Designing a minibinder for a Roseiconus lacunae acetyltransferase

The target is an acetyltransferase from Roseiconus lacunae, possibly just one domain of it. The binding site consists mostly of loops, with a small helical portion.

Target sequence: MQHNPCSIIGAGGHGKVIAQLLRDLRIPIAGIFDDCQQLWGKSVLGVPITGPPSSIPDGAPAIIAIGDNRQRQTLAATLALDWQTLIHPTAYVADTVQIGNGTVVLPHAAIQVDARLGSHVIVNTSSTIEHDCSIGDFAHLAPRSVLAGTVELGDGVLMGTGASTVVGIKIGDWSVIGAGATVVNQLPPGITASGVPARCHPPL

Starting binder, 69 residues: SPLPGETKTERVGNRAQERNRKALEEFRARNPDRKGGPMTPADDAELLALAEKYDLTKATYESIAARLE

All structures and outcomes here come from computed predictions, not measurements. Each mutant carries replacements in the binder and is compared with the baseline, the best design so far.

Mutant 1. Q: Where does R15E/Q17R stand against the baseline? A: Behind it in predicted binding. In the starting binder's first helix, Arg15 hydrogen-bonds to the backbone of target Asp95 and Val97, while Gln17 touches target Gln84 and bonds to Asn101. The mutant has no reliable placement. Glutamate cannot donate arginine's hydrogen bonds and may repel Asp95, though either replacement could be responsible.

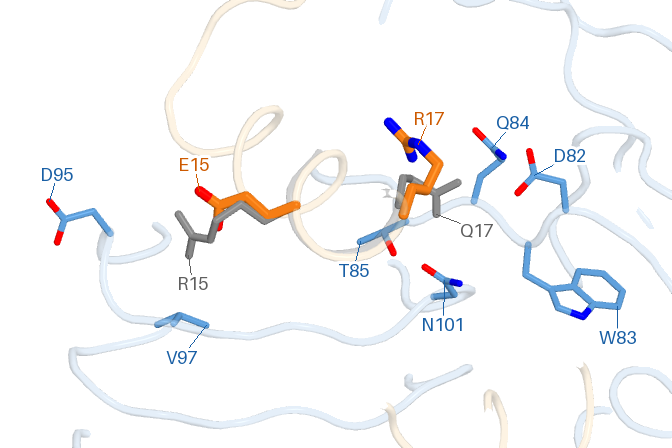
R15E/Q17R near target Gln84, Asp95, Val97 and Asn101, with old side chains gray, new ones orange and target residues blue. Throughout, dashed lines are the polar contacts of just the one model drawn; the text follows the consensus of the predictions, so the two can differ.

Mutant 2. Q: Is L3A/T60E a weaker or stronger partner? A: Much stronger, the model suggests, and it becomes the baseline. Binder loop position 3 makes no lasting contact either way. In helix 3, Thr60 bonds only to target Ser119. Glu60 keeps that bond, lies against target Gly100 and Asn101, and bonds to the Asn101 backbone. Its longer reach probably helps, although neither replacement is tested alone.

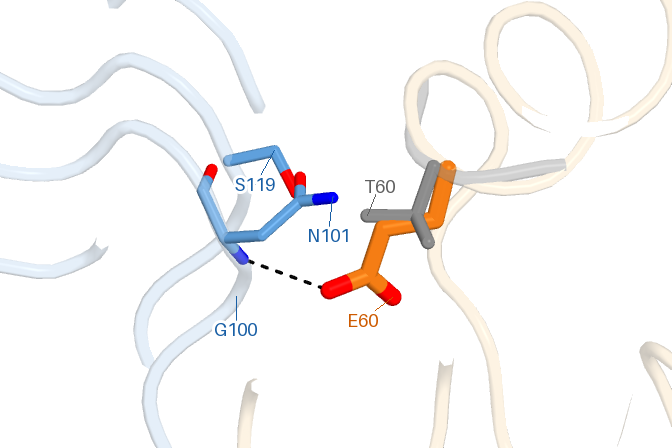
T60E beside target Gly100, Asn101 and Ser119.

Mutant 3. Q: Is T9Y/A16F a better binder than the baseline? A: No, it is predicted to be far poorer. In helix 1, Thr9 rests on target Ile87 and Val93, and Ala16 grazes target Thr85 and residues 99–101. The mutant cannot be placed confidently, perhaps because one or both rings lack room.

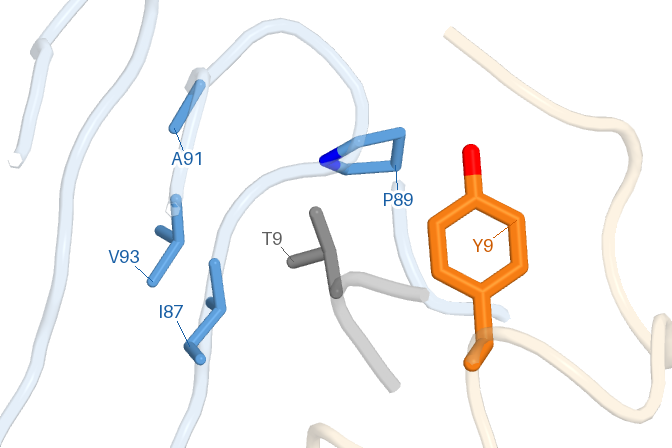
T9Y overlaid on the earlier pose, with target Ile87, Pro89, Ala91 and Val93.

Mutant 4. Q: Is it true that A59L outperforms the baseline? A: No, its computed performance is far lower. Ala59, in helix 3, nestles against target Asp137 and Phe138, its own backbone bonding to Asp137. Leucine leaves no dependable pose, suggesting that this close approach needs a small side chain.

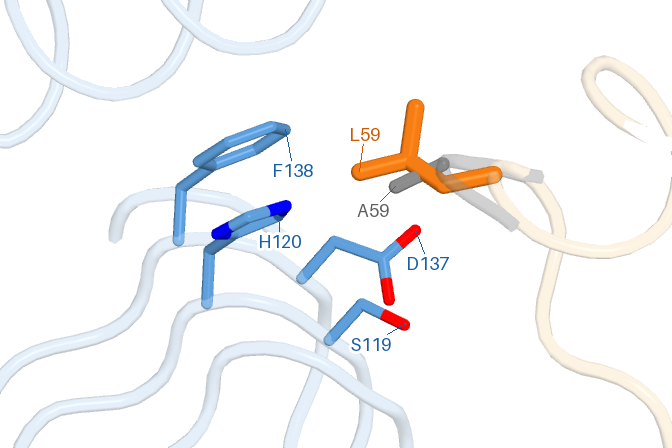
A59L beside target Ser119, His120, Asp137 and Phe138.

Mutant 5. Q: Would A16V/R19E bind better or worse? A: Far worse, by prediction. In helix 1, Ala16 lies close to target residues 99–101, and Arg19 bonds to the backbone of target Ile99. No clear binding arrangement emerges. Valine may crowd the surface, and glutamate cannot donate that bond, but the effects are inseparable here.

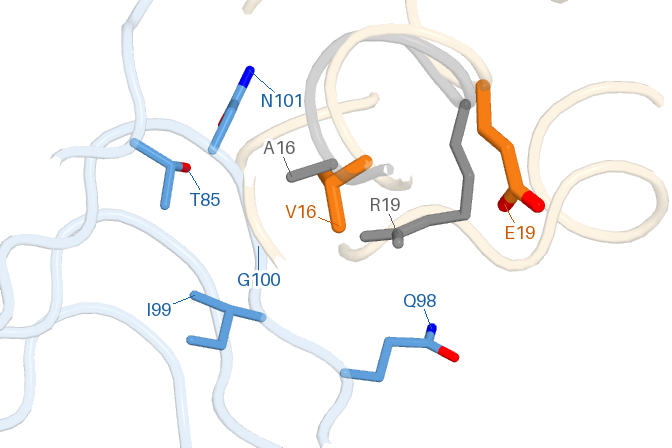
A16V/R19E overlaid on the earlier pose, with target Thr85 and Gln98 through Asn101.

Mutant 6. Q: Where does A66R stand against the baseline? A: Ahead in predicted binding, so it becomes the baseline. Near the end of helix 3, both alanine and arginine touch target Ala80. Elsewhere, the backbone of binder Asp55 gains a hydrogen bond to target Gln98. The local contacts do not explain the gain.

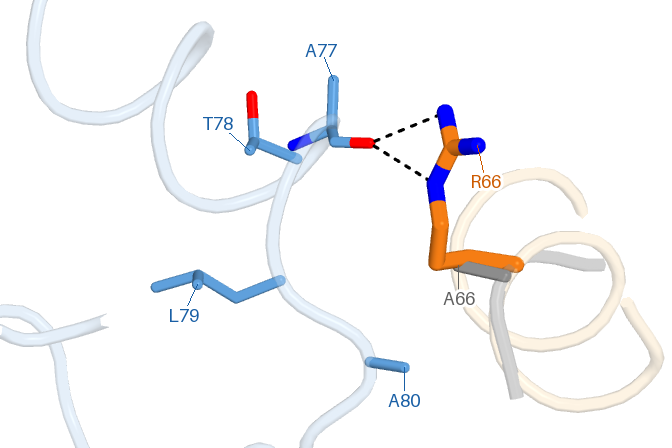
A66R beside target Ala77 through Ala80.

Mutant 7. Q: Is K8L/S63Q a weaker or stronger partner? A: Neither, the model suggests, so the baseline stays. In helix 1, Lys8 only brushes target Asp95, whereas Leu8 meets hydrophobic Ile87 and Val93. In helix 3, Ser63's bond to target Trp83 gives way to Gln63's bond to the Leu81 backbone. Binder Thr9 and Val12 shift their contacts, and Arg15 loses its bond to target Asp95. Gains and losses may cancel.

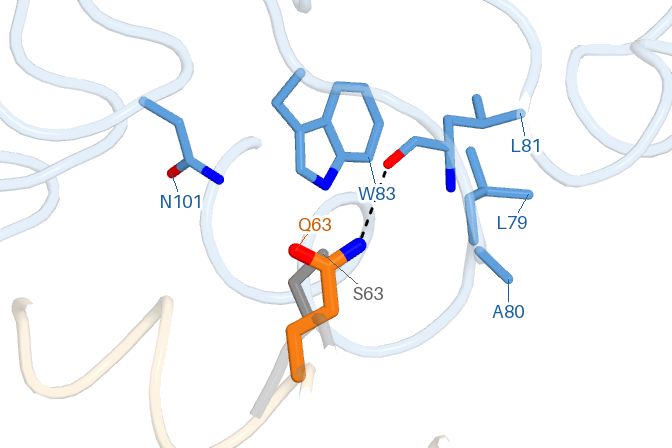
S63Q beside target Leu79, Ala80, Leu81, Trp83 and Asn101.

Mutant 8. Q: Is V12Y/S63Q a better binder than the baseline? A: Yes, it is predicted to be better, and both replacements carry forward. In helix 1, Val12 touches target Val93, Asp95 and Ile99. Tyr12 covers hydrophobic Ile87, Val93, Val97 and Ile99 and bonds to the Ala94 backbone, suiting a ring with a polar tip. Gln63 again trades target Trp83 for Leu81. Binder Lys8 gains contacts with target Ile87, Pro89 and Ala91, while Thr9, Gln17 and Asn20 lose some. Tyrosine is the likelier contributor, but is not tested alone.

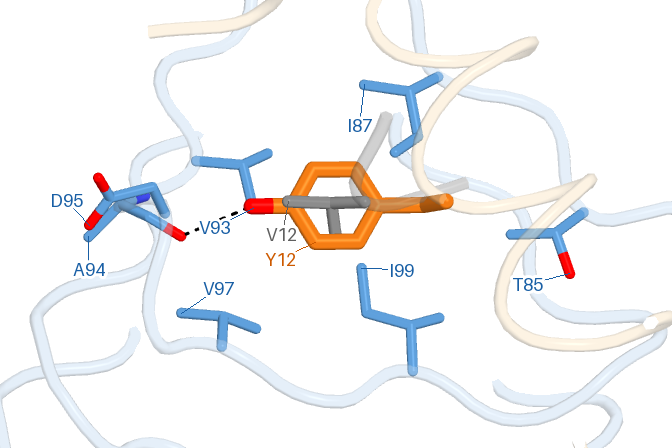
V12Y among target Ile87, Val93, Ala94, Val97 and Ile99.

Mutant 9. Q: Is it true that T57H outperforms the baseline? A: No, it underperforms in the prediction. Thr57, in the loop before helix 3, sits against target Gly118 and Ser119 and bonds to Ser119. His57 bonds instead to target Gln98 and the Leu117 backbone, touching Gly100, Arg116 and Gly118. These new contacts apparently do not replace threonine's compact fit at Ser119.

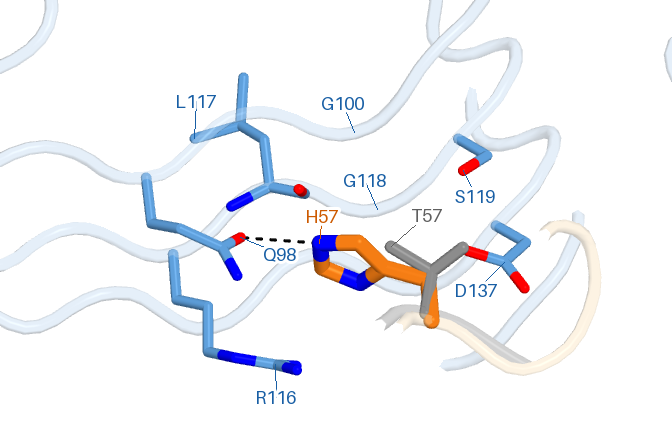
T57H near target Gln98, Arg116, Leu117, Gly118 and Ser119.

Mutant 10. Q: Would K8L/R19L bind better or worse? A: Far worse is the expectation. In helix 1, Lys8 now lies along target Ile87 and bonds to the Pro89 and Ala91 backbones, while Arg19 bonds to the target Ile99 backbone. Leucine side chains can make none of these bonds, and the pose becomes uncertain. Leu8 was tolerated in mutant 7, but before Lys8 had these contacts, so either replacement may matter.

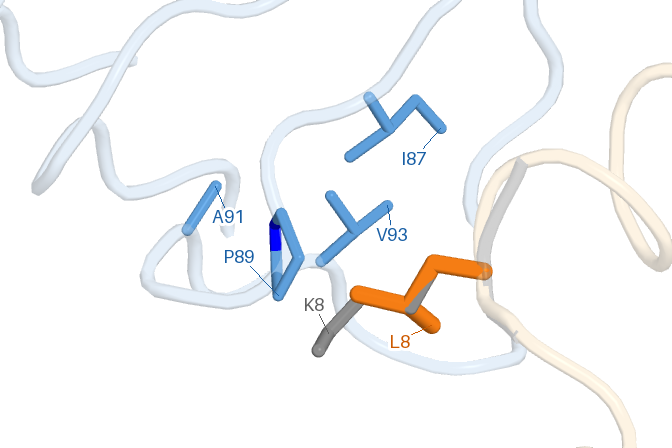
K8L beside target Ile87, Pro89, Ala91 and Val93.

Mutant 11. Q: Where does R11N/K58V stand against the baseline? A: Far behind in predicted binding. Arg11, in helix 1, has no stable contact, while Lys58, in helix 3, forms a salt bridge with target Asp155. The mutant finds no trustworthy pose. Losing the charge pair is the likelier cause, though R11N could contribute.

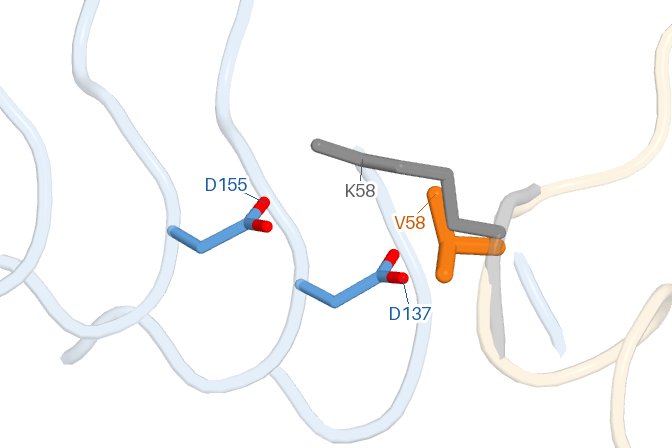
K58V overlaid on the earlier pose, with target Asp137 and Asp155.

Mutant 12. Q: Is Y12K a weaker or stronger partner? A: Much weaker, the model suggests. Binder Tyr12 covers the hydrophobic patch around target Val93 and bonds to the Ala94 backbone. With lysine, no convincing pose remains. A flexible, charged side chain probably suits this patch far less than tyrosine or the original valine.

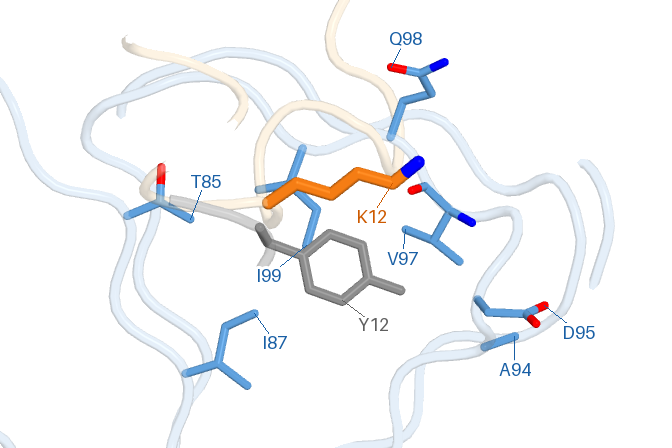
Y12K overlaid on the earlier pose, with target Ile87, Ala94, Val97 and Ile99.

Mutant 13. Q: Is R11K a better binder than the baseline? A: No, they are predicted to be on par, and the baseline stays. Binder Arg11 has no consistent partner, and Lys11 just skims target Asp95. Keeping the charge at a peripheral position seems to change little.

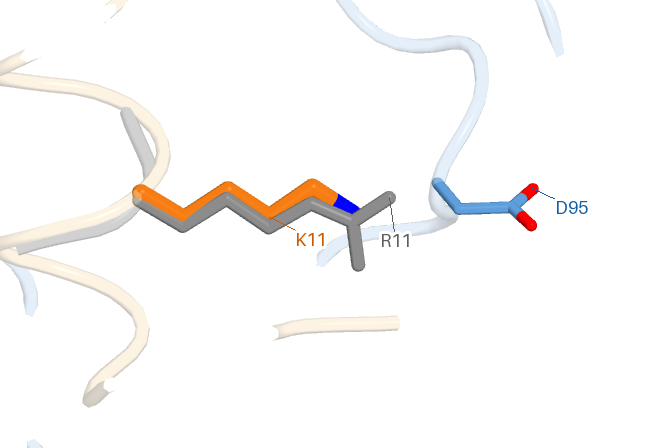
R11K beside target Asp95.

Mutant 14. Q: Is it true that Y12N/Q63L outperforms the baseline? A: No, its computed performance is far lower, with no reliable pose. Small, polar asparagine probably cannot cover the target's hydrophobic patch as Tyr12 does, and leucine cannot reproduce Gln63's bond to the target Leu81 backbone. Their shares of the loss are unknown.

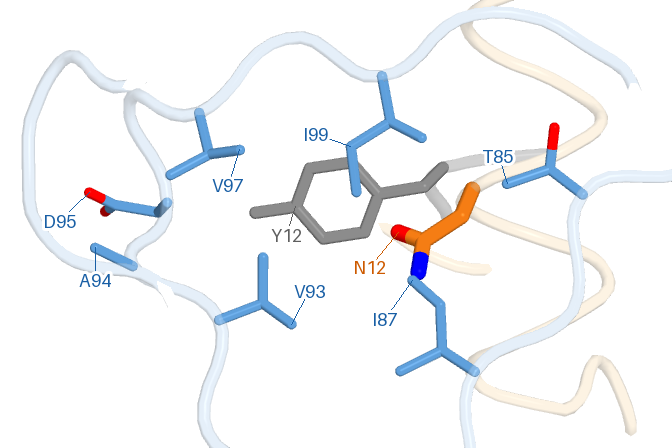
Y12N overlaid on the earlier pose, with target Ile87, Val93, Ala94, Val97 and Ile99.

Mutant 15. Q: Would R19Q/D55F bind better or worse? A: Far worse, by prediction. Arg19 bonds to the target Ile99 backbone, whereas shorter Gln19 holds no contact. Binder loop residue Asp55 forms a salt bridge with target Arg116, whereas Phe55 merely grazes Gln98 and Arg116. Binder Arg15 also switches its bond from target Asp95 to Val97. Losing either polar anchor could explain the drop.

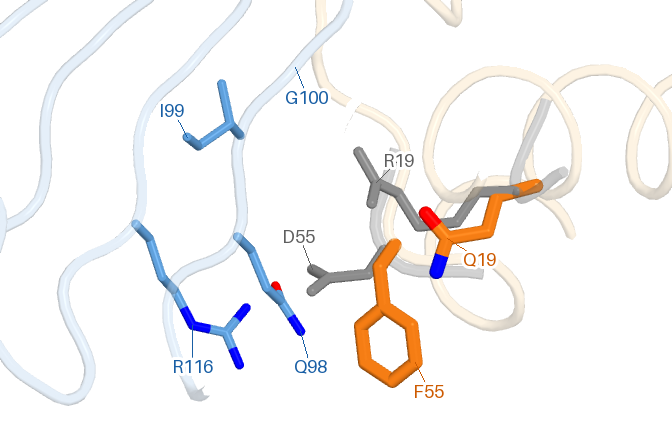
R19Q/D55F near target Gln98, Ile99, Gly100 and Arg116.

Mutant 16. Q: Where does E10I/R11K stand against the baseline? A: Far behind in predicted binding, and without a dependable pose. In helix 1, Glu10 leans on target His3 and hydrogen-bonds to it, a bond isoleucine cannot make. Since R11K alone changed little, E10I is the probable cause.

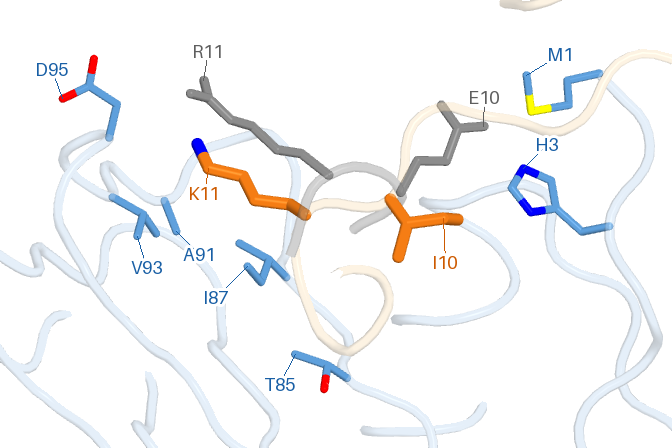
E10I/R11K overlaid on the earlier pose, near target Met1, His3, Ile87 and Asp95.

Mutant 17. Q: Is R11L/R66Y a weaker or stronger partner? A: Weaker, the model suggests. Binder position 11 has no lasting contact either way. In the current baseline, Arg66 touches target Ala77 and bonds to the Ala76 and Ala77 backbones, while Tyr66 only brushes Thr78 and Ala80. Binder Ser1 and Arg67 gain bonds to target Asp95 and Leu81, apparently without compensating. Arginine may suit these backbone carbonyls better, though R11L could also matter.

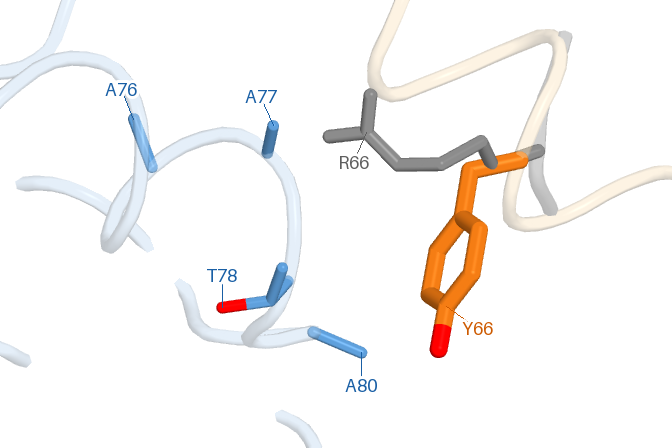
R66Y beside target Ala76, Ala77, Thr78 and Ala80.

The best design overall is mutant 8, carrying L3A/V12Y/T60E/S63Q/A66R. Its modelled interface is confident, and it is predicted to bind far better than the starting binder.

Final sequence: SPAPGETKTERYGNRAQERNRKALEEFRARNPDRKGGPMTPADDAELLALAEKYDLTKAEYEQIARRLE

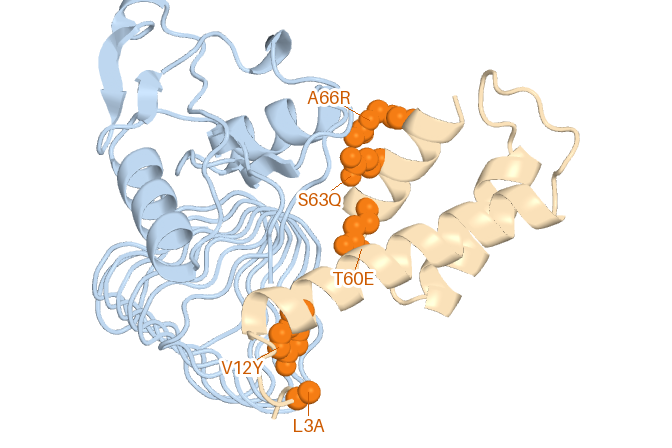
The final complex, with the target pale blue, the binder pale orange and side chains that differ from the start as orange spheres.

What does this target want from a binder? In helix 1, the predictions favor tyrosine at position 12 over the target's Ile87, Val93, Val97 and Ile99. Around it, they favor side chains that bond to the target backbone (Lys8, Thr9, Arg15 and Arg19), plus Glu10 for target His3.

In helix 3 and the preceding loop, they favor complementary charges, with Asp55 facing target Arg116 and Lys58 facing target Asp155. Compact Thr57 and Ala59 suit the close approaches, while longer, polar Glu60, Gln63 and Arg66 reach the backbone of target Asn101, Leu81 and Ala76–Ala77, respectively.

The predictions disfavor leucine at binder position 59, histidine at 57 and lysine at 12. With less certainty, since the evidence comes from paired replacements, they also disfavor added bulk at 9 or 16, asparagine at 12, and removing the salt bridges or polar anchors.